# Side-chain replacements in a nanobody against a DUF3630 family protein

The starting design is a 120-residue nanobody (VHH), modelled against the strands and adjoining loops of a DUF3630 family protein from Burkholderiaceae. All structures and binding effects here are computed predictions, not measurements.

Target sequence: MKASIETSPTGFRYIAVAMSIDWRQAPERIREILGVIGAEDIVAIAGDDAVSVDVRWWDFTFKNEDFRIVYEAWPDGLSIEPKNASGVSLLPDIEKLMQAA

Starting design: QVQLQESGGGLVQPGGSLRLSCAASGFTFSNYAMNWVRQAPEKGLEWVSAIYLSDDLKYYKDSVKGRFTVSRDNAKNTLYLQMNSLKPEDAAQYYCAKQSSVRGPHFDYRGQGTQVTVSS

Backbone model:
């Protein structure tokens, strides 16, 4: 699948995933994506109703580091974000796994 | 209702220090990346610093690196900016800003701001 490491305008390093996902299918599709990378400890994170209507979050671990996968309905997109500095160096490993799938 | 309230600004001499605070309410603070932005009269809005979900991943505009430190206390729903070695070019209205997605440069919400003035 198409995935690339990017740097946000504010300096965050993350994986951008080029995929269109239907809002209602997002939990199943996210589980499939996280299965490709061998993610563990997957937890859906409750959003704030009026504040986060366009966003869904899941936390997971990869090689003992904490990450978040973020689904945005508008503009349509996915990002995989390290939650700590120690996980930033693992982004190339995740990128390679996703690109091979 | 989202509320962000900045405080801690004031008048300081060049080389001085200030610590800004931003009290957050109306949303789950620990789910959002937080930012400091500033605006001087002759300039548009300028990004200063970002911090991800915990007090760990931190980023700075090059001109403030080594002088400014961003931090957050998720138990108190509070964002901080420690500003040391202040220069006249740092004088601005400072705002904290909530960010729902790191991919874009957009901030969902910002407070009313706090004024930092640097003069001898």
């Amino acid at each position: 699948m198409k995935a690339s490491i990017e740097t946000s305008p504010t300096g965050f390093r993350y994986i951008a995933v080029a995929m269109s996902i239907d809002w209602r299918q997002a939990p199943e599709r996210i589980r499939e994506i996280l299965g490709v990378i061998g993610a563990e400890d997957i937890v859906a994170i409750a959003g704030d109703d009026a504040v986060s209507v366009d966003v869904r979050w899941w936390d997971f671990t990869f090689k003992n580091e904490d990450f978040r996968i973020v689904y945005e309905a508008w503009p349509d997109g996915l990002s995989i974000e390290p939650k700590n500095a120690s996980g930033v160096s693992l982004l190339p490993d995740i990128e390679k796994l996703m690109q091979a799938a | 209702q989202v509320q962000l309230q900045e405080s801690g600004g004031g008048l300081v001499q060049p080389g001085g220090s200030l610590r800004l605070s931003c009290a957050a309410s109306g949303f789950t603070f620990s789910n959002y990346a937080m930012n400091w932005v500033r605006q001087a009269p002759e300039k548009g809005l300028e990004w200063v610093s970002a911090i991800y979900l915990s007090d760990d991943l931190k980023y700075y505009k090059d001109s403030v690196k080594g002088r400014f430190t961003v931090s957050r206390d998720n138990a108190k729903n509070t964002l901080y900016l420690q500003m040391n070695s202040l220069k006249p070019e740092d004088a601005a209205q400072y705002y904290c800003a909530k960010q729902s997605s790191v991919r874009g440069p957009h901030f969902d919400y910002r407070g009313q701001g706090t004024q930092v003035t640097v003069s001898s």

Residues are numbered sequentially along each chain, without an antibody numbering scheme. All three binding loops reach the target. In CDR1, T28, N31 and Y32 lie against target D48, V51, W57 and R68. CDR2 gathers A50, Y52 and Y59 around target F12 and extends toward target K83, N84 and A85. In CDR3, S101, V102 and R103 cover a strand surface that includes target Y14, E72 and E81.

Each design is made from the template, the best design so far, and compared with it. The starting design is the first template.

## 1. L to M at position 53

If L to M at position 53 is made, does the binder lose grip on the target?

Prediction: Yes, its grip is expected to loosen greatly. In the template, binder L53 rests against target R68 and K83. With methionine, the binder cannot be placed reliably, so there are no new contacts to compare. Branched leucine may fit those long side chains better than flexible methionine does. L53 stays.

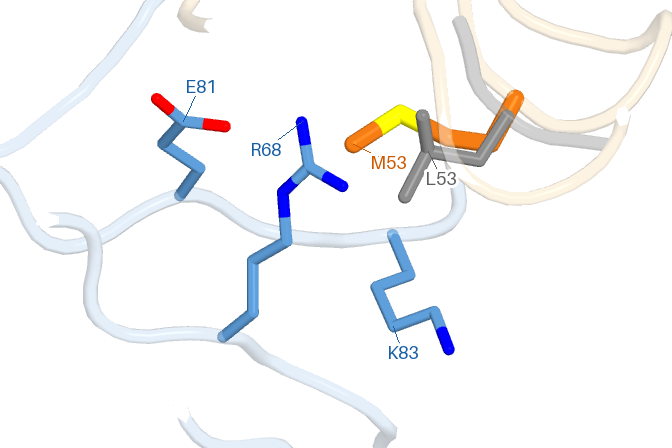
L to M at position 53, with the old side chain in gray, the new one in orange and target R68, E81 and K83 in blue. Here and below, any dashes link polar atoms that lie close in one sampled model; the discussion ignores those that don't recur across predictions.

## 2. V to P at position 102

After V to P at position 102, how well does this binder bind?

Prediction: Probably about as well as before. Binder V102 contacts target F12, Y14 and E81, and its backbone hydrogen-bonds to target S8. Proline, which has no backbone NH, retains only F12 and E81. CDR2 also adjusts, with binder Y52 hydrogen-bonding to target T10 instead of E81. Gains and losses appear to balance, and the template keeps valine.

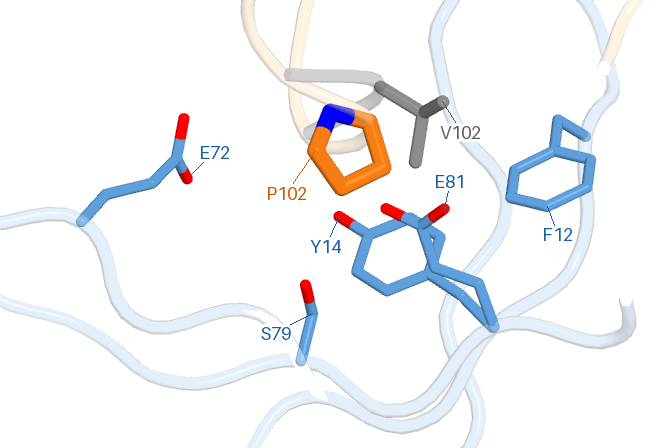
V to P at position 102, beside target F12, Y14, E72, S79 and E81.

## 3. F to R at position 27

What is the effect of F to R at position 27 on binding?

Prediction: Neutral. Binder F27 only grazes target D48 and V51, and arginine finds no lasting partner, even with that aspartate nearby. The position seems too peripheral for the charge to matter. The replacement is not carried forward.

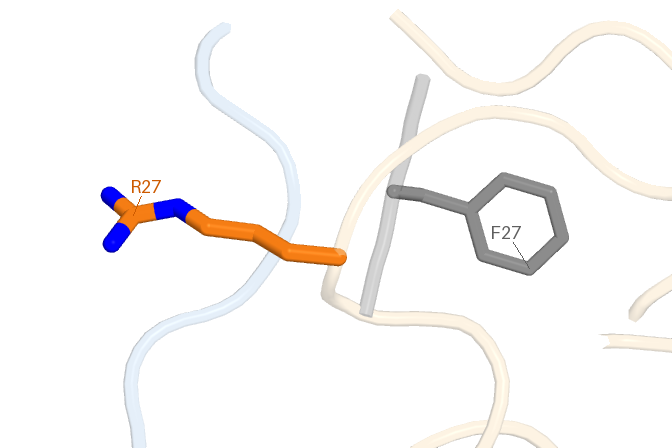
F to R at position 27, with the old binder laid onto the new pose and no target residue close enough to draw.

## 4. R to I at position 103

Does R to I at position 103 make this a weaker binder?

Prediction: Yes, it is computed to be much weaker. Binder R103 lies along target Y14, G77 and S79 and forms a salt bridge with target E72. The isoleucine design yields no dependable model of the complex. A plausible cause is that isoleucine has neither arginine's reach nor its charge. The template keeps R103.

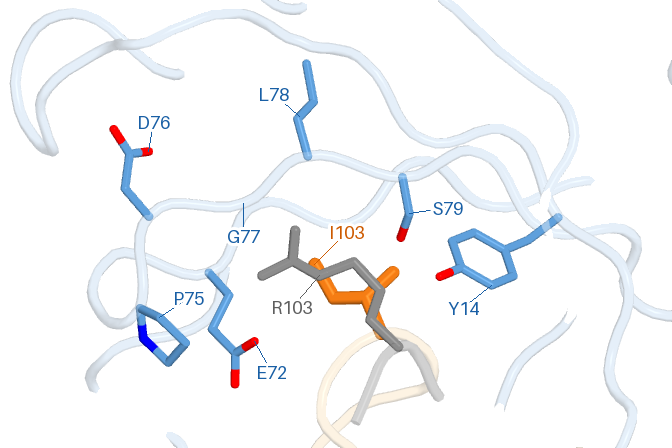
R to I at position 103, near target Y14, E72, G77 and S79.

## 5. L to D at position 53

If L to D at position 53 goes into the binder, is the complex more or less stable?

Prediction: Far less stable. Aspartate might seem a natural partner for target R68 and K83, the basic residues that leucine touches, yet no trustworthy bound arrangement emerges. Since methionine also fares badly, leucine's shape may matter more than charge pairing or hydrophobicity alone. L53 is retained.

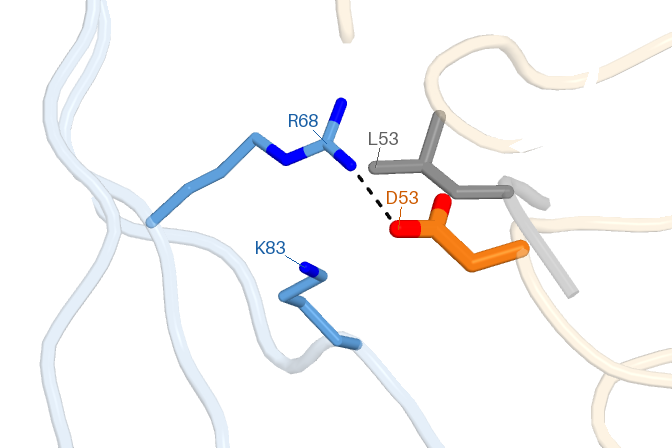
L to D at position 53, beside target R68 and K83.

## 6. Y to G at position 52

Does Y to G at position 52 tend to improve or spoil binding?

Prediction: It seems to do neither. Binder Y52 contacts target F12, E81 and K83 and hydrogen-bonds to E81, whereas glycine merely brushes F12. The backbone of binder V102 gains a hydrogen bond to target E81, which may compensate, but the contacts do not fully explain why losing the ring costs so little. The template keeps Y52.

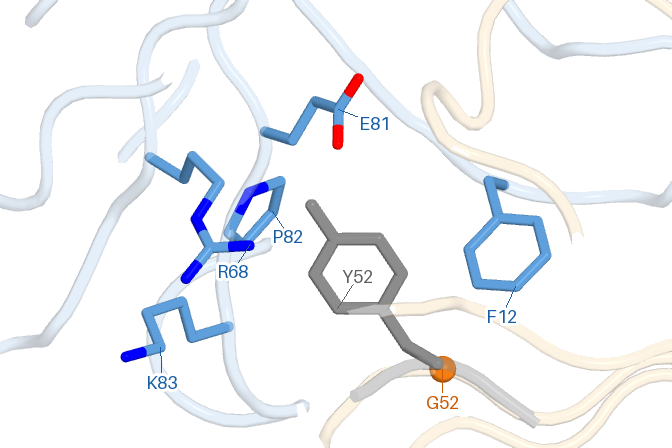
Y to G at position 52, near target F12, E81 and K83.

## 7. N to Y at position 35 and A to L at position 50

With N to Y at position 35 and A to L at position 50, does the binder lose grip?

Prediction: No, its modelled grip tightens. Binder N35 hardly reaches target T10, while tyrosine sits against it. Leucine keeps alanine's contact with target F12 and also reaches T10. Fuller packing around this target loop may outweigh losses elsewhere, including the hydrogen bond from binder V102 to target S8. Neither replacement can be credited alone, and both enter the template.

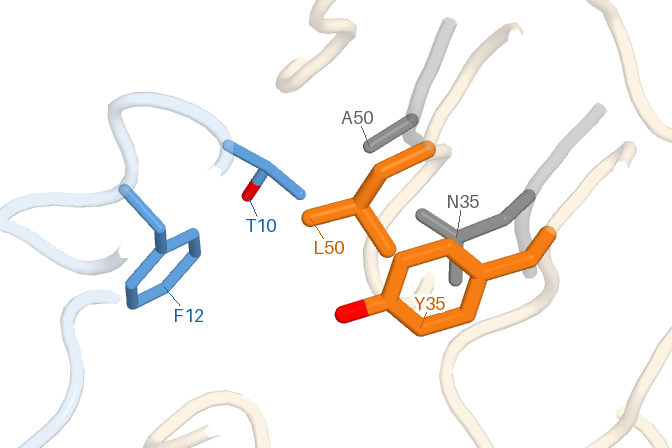
N to Y at position 35 and A to L at position 50, with target T10 and F12.

## 8. L to W at position 57 and S to R at position 101

After L to W at position 57 and S to R at position 101, how well does this binder bind?

Prediction: Probably much less well than before. In the template, binder L57 fits against target F12, K83, N84 and A85, and binder S101 hydrogen-bonds to target E72. The new design has no reliable placement on the target. Both side chains grow considerably, so crowding at either site could be responsible. Neither replacement is kept.

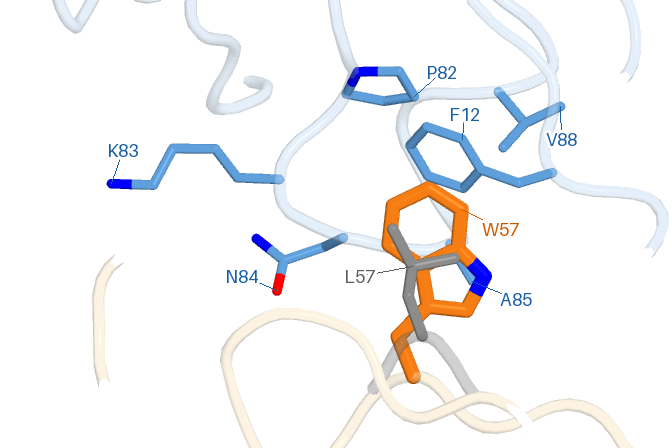
L to W at position 57, near target F12, K83, N84 and A85.

## 9. Y to Q at position 59

In brief, what is the effect of Y to Q at position 59 on binding?

Prediction: Strongly negative. Binder Y59 covers target T10, G11 and F12. Glutamine still reaches T10 and G11 but loses F12. This suggests that a flexible polar side chain cannot stand in for an aromatic ring against that phenylalanine. Y59 stays.

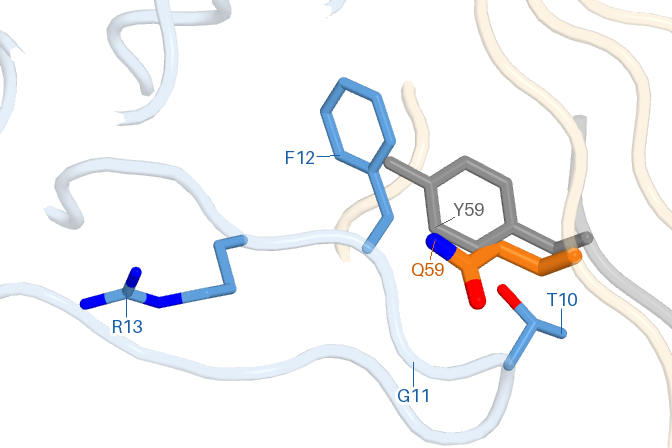
Y to Q at position 59, beside target T10, G11, F12 and R13.

## 10. Y to H at position 52 and D to W at position 108

Do Y to H at position 52 and D to W at position 108 make this a weaker binder?

Prediction: Yes, a much weaker binder is expected. Histidine preserves tyrosine's contact with target F12 and its hydrogen bond to target E81, but no longer packs against E81 or K83. Binder D108 has no lasting contact, whereas tryptophan reaches target D54 and V55. Meanwhile, binder S100 loses its backbone hydrogen bond to target W57. The added bulk may disturb CDR3, though the replacements cannot be judged separately. The template is unchanged.

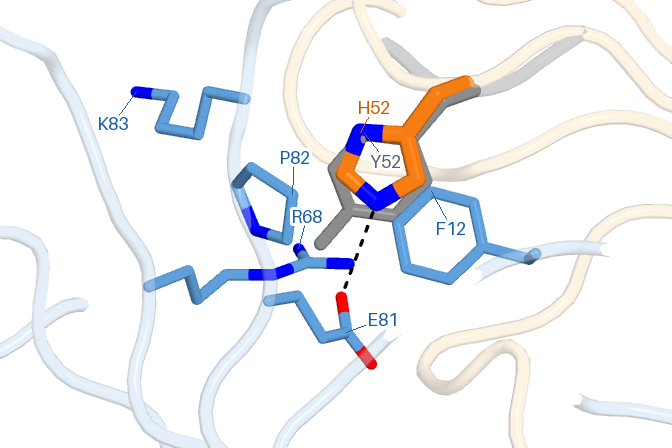
Y to H at position 52, near target F12, E81 and K83.

## 11. A to L at position 33

If A to L at position 33 goes into the binder, is the complex more or less stable?

Prediction: More stable. Neither alanine nor leucine touches the target consistently here, but binder V2 regains contact with target V51, and binder S101 now meets target V70. The benefit may be indirect, with leucine filling space among the binder's own loops. L33 joins the template.

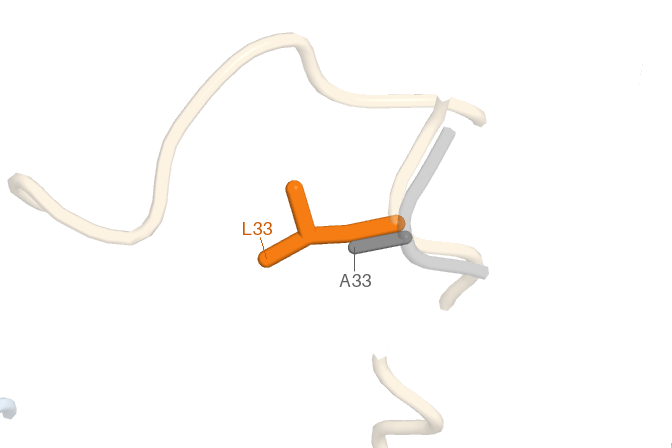
A to L at position 33, with no target residue close enough to draw.

## 12. L to A at position 50

Does L to A at position 50 tend to improve or spoil binding?

Prediction: It tends to improve the computed binding. In this template, binder L50 contacts only target T10. With alanine restored, both A50 and L33 of the binder meet target F12. Leucines at both positions may crowd each other, so the preference for alanine could depend on L33. The template now carries L33, Y35 and the original A50.

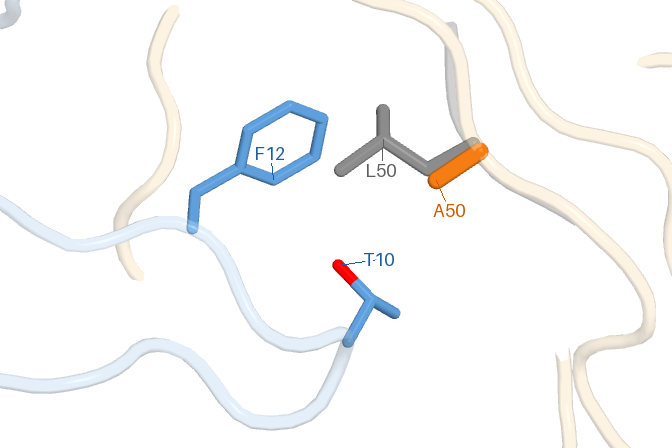
L to A at position 50, with target T10 and F12.

## 13. Y to R at position 32 and Y to T at position 35

With Y to R at position 32 and Y to T at position 35, does the binder lose grip?

Prediction: No, its expected grip stays about the same. Binder R32 keeps tyrosine's contacts with target S52 and W57 and adds salt bridges to target D48 and D49. However, binder T28 stops hydrogen-bonding to D48, and the shorter side chain at position 35 lets go of target T10. These changes may cancel out. Neither replacement is adopted.

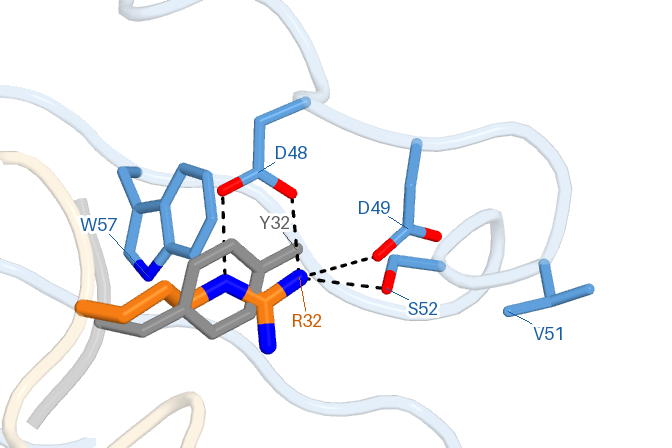
Y to R at position 32, among target D48, D49, V51, S52 and W57.

## 14. Y to T at position 52 and D to E at position 56

After Y to T at position 52 and D to E at position 56, how well does this binder bind?

Prediction: Probably far less well than before. Threonine holds on to target F12 but gives up E81 and K83. Glutamate still touches target N84 but lacks aspartate's hydrogen bond to the backbone of target A85, which lies in a helix. Because glycine is tolerated at position 52, that lost bond is a reasonable suspect, although the glycine result comes from an earlier template and threonine may carry its own cost. Y52 and D56 stay.

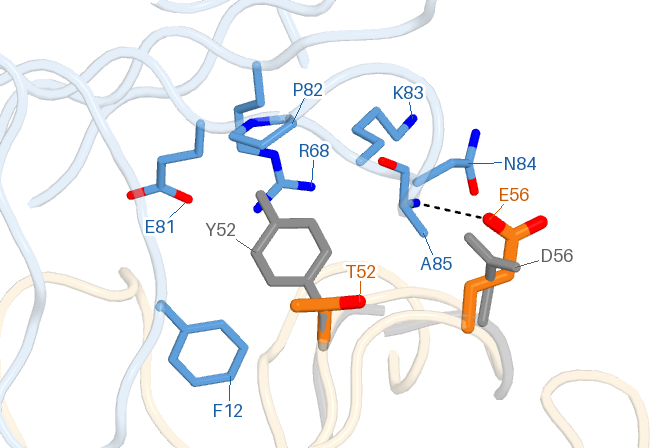
Y to T at position 52 and D to E at position 56, near target F12, E81, K83, N84 and A85.

## 15. Y to W at position 52

In brief, what is the effect of Y to W at position 52 on binding?

Prediction: Strongly negative. Tryptophan touches target F12, E81 and K83, as tyrosine does, and adds target P82. Its hydrogen bond goes to the P82 backbone instead of E81. These contacts do not account for the drop. Given the glycine result, the site may tolerate empty space better than an ill-fitting side chain. The template keeps Y52.

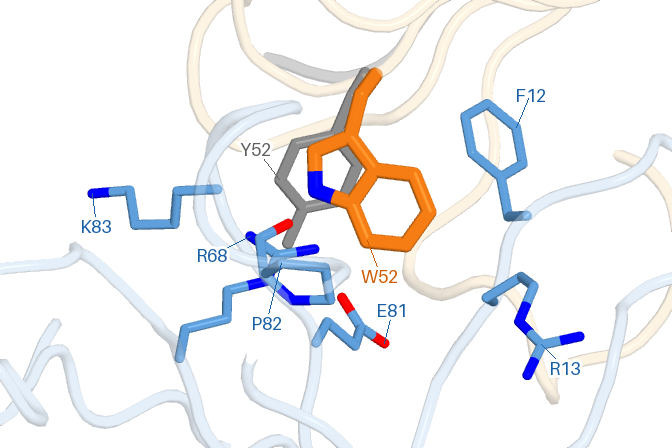
Y to W at position 52, near target F12, E81, P82 and K83.

## 16. V to A at position 102 and R to I at position 103

Do V to A at position 102 and R to I at position 103 make this a weaker binder?

Prediction: Yes, it is modelled as far weaker. Binder V102 packs against target F12, Y14 and E81, with a backbone hydrogen bond to E81, while alanine only skims target V70 and E81. Isoleucine touches target Y14 and E81 but loses arginine's reach to G77 and S79. It is already damaging alone in design 4, so alanine's share is uncertain. Both replacements are dropped.

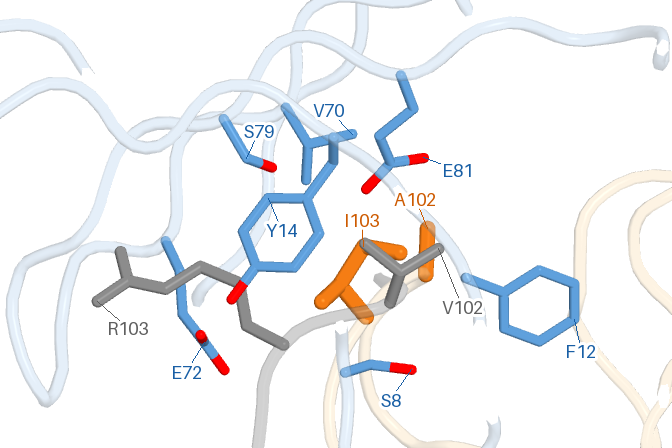
V to A at position 102 and R to I at position 103, near target F12, Y14, V70, E72, S79 and E81.

## 17. Y to V at position 32 and L to I at position 57

If Y to V at position 32 and L to I at position 57 go into the binder, is the complex more or less stable?

Prediction: About equally stable. Valine stays against target W57 but cannot supply tyrosine's hydrogen bond to target S52. Isoleucine keeps leucine's contacts with target F12 and A85 and adds N84, while binder Y35 gains a hydrogen bond to target T10. The gains may offset the loss, or all may be minor. The template is unchanged.

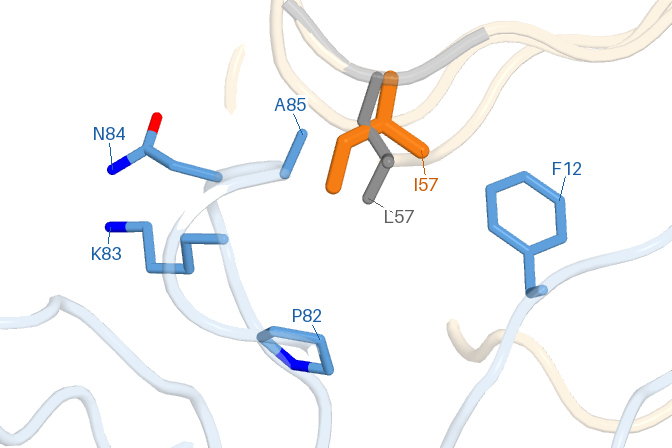
L to I at position 57, near target F12, N84 and A85.

## 18. L to I at position 57 and G to I at position 104

Do L to I at position 57 and G to I at position 104 tend to improve or spoil binding?

Prediction: They tend to improve the modelled binding. Binder I57 again adds target N84, and binder Y35 again hydrogen-bonds to target T10. Position 104 trades a glancing contact with target P75's counterpart across the site, P9, for one with P75 itself, and neighbouring binder R103 gains a hydrogen bond to the P75 backbone. Replacing flexible glycine may steady CDR3, but neither replacement is tested alone. Both are carried forward.

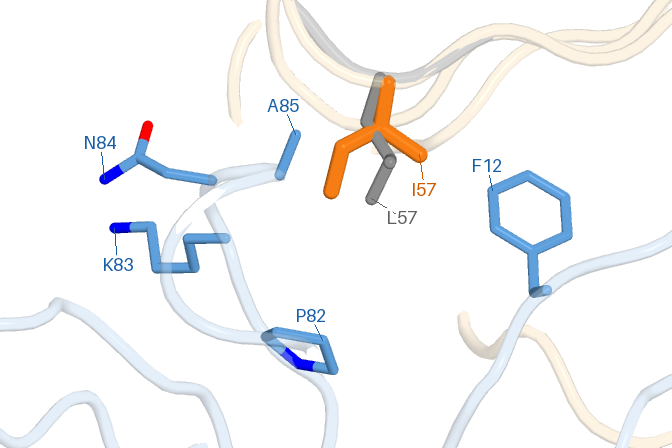
L to I at position 57, beside target F12, P82, K83, N84 and A85.

## What this target wants from a binder

Design 18 is the best overall: QVQLQESGGGLVQPGGSLRLSCAASGFTFSNYLMYWVRQAPEKGLEWVSAIYLSDDIKYYKDSVKGRFTVSRDNAKNTLYLQMNSLKPEDAAQYYCAKQSSVRIPHFDYRGQGTQVTVSS

It differs from the start by A to L at position 33, N to Y at position 35, L to I at position 57 and G to I at position 104. Its predicted binding is far better, and its interface is modelled with confidence.

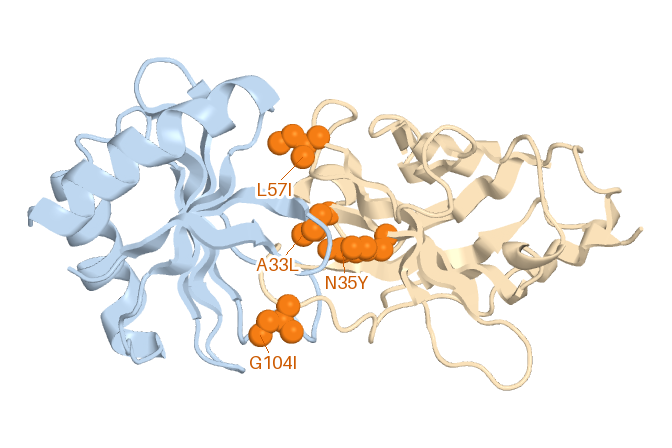
The whole final complex, with the target in pale blue, the binder in pale orange and the side chains that differ from the start as orange spheres.

The predictions favor hydrophobic and aromatic packing around target F12, supplied by binder L33, A50, Y52, I57, Y59 and V102, with Y35 and W47 against target T10. Position 59 does better with its ring, and position 50 with a small side chain once L33 is present.

Along the target's strands, they favor a long, positive arginine at binder position 103, reaching target E72, G77 and S79, beside a small hydrogen-bonding S101. Near target K83 to A85, they favor leucine at binder position 53 and, less certainly, aspartate at 56. In CDR1, T28 and Y32 hydrogen-bond to the target's acidic loop, but a design that adds salt bridges there shows no net predicted gain.

The predictions argue against methionine or aspartate at binder position 53, glutamine at 59, isoleucine at 103 and tryptophan at 52. Histidine or threonine at 52, glutamate at 56, alanine at 102 and bulky residues at 57, 101 or 108 also warrant caution, though they appear only in paired replacements. Overall, how well a side chain fits seems to matter more than how much of the target it touches.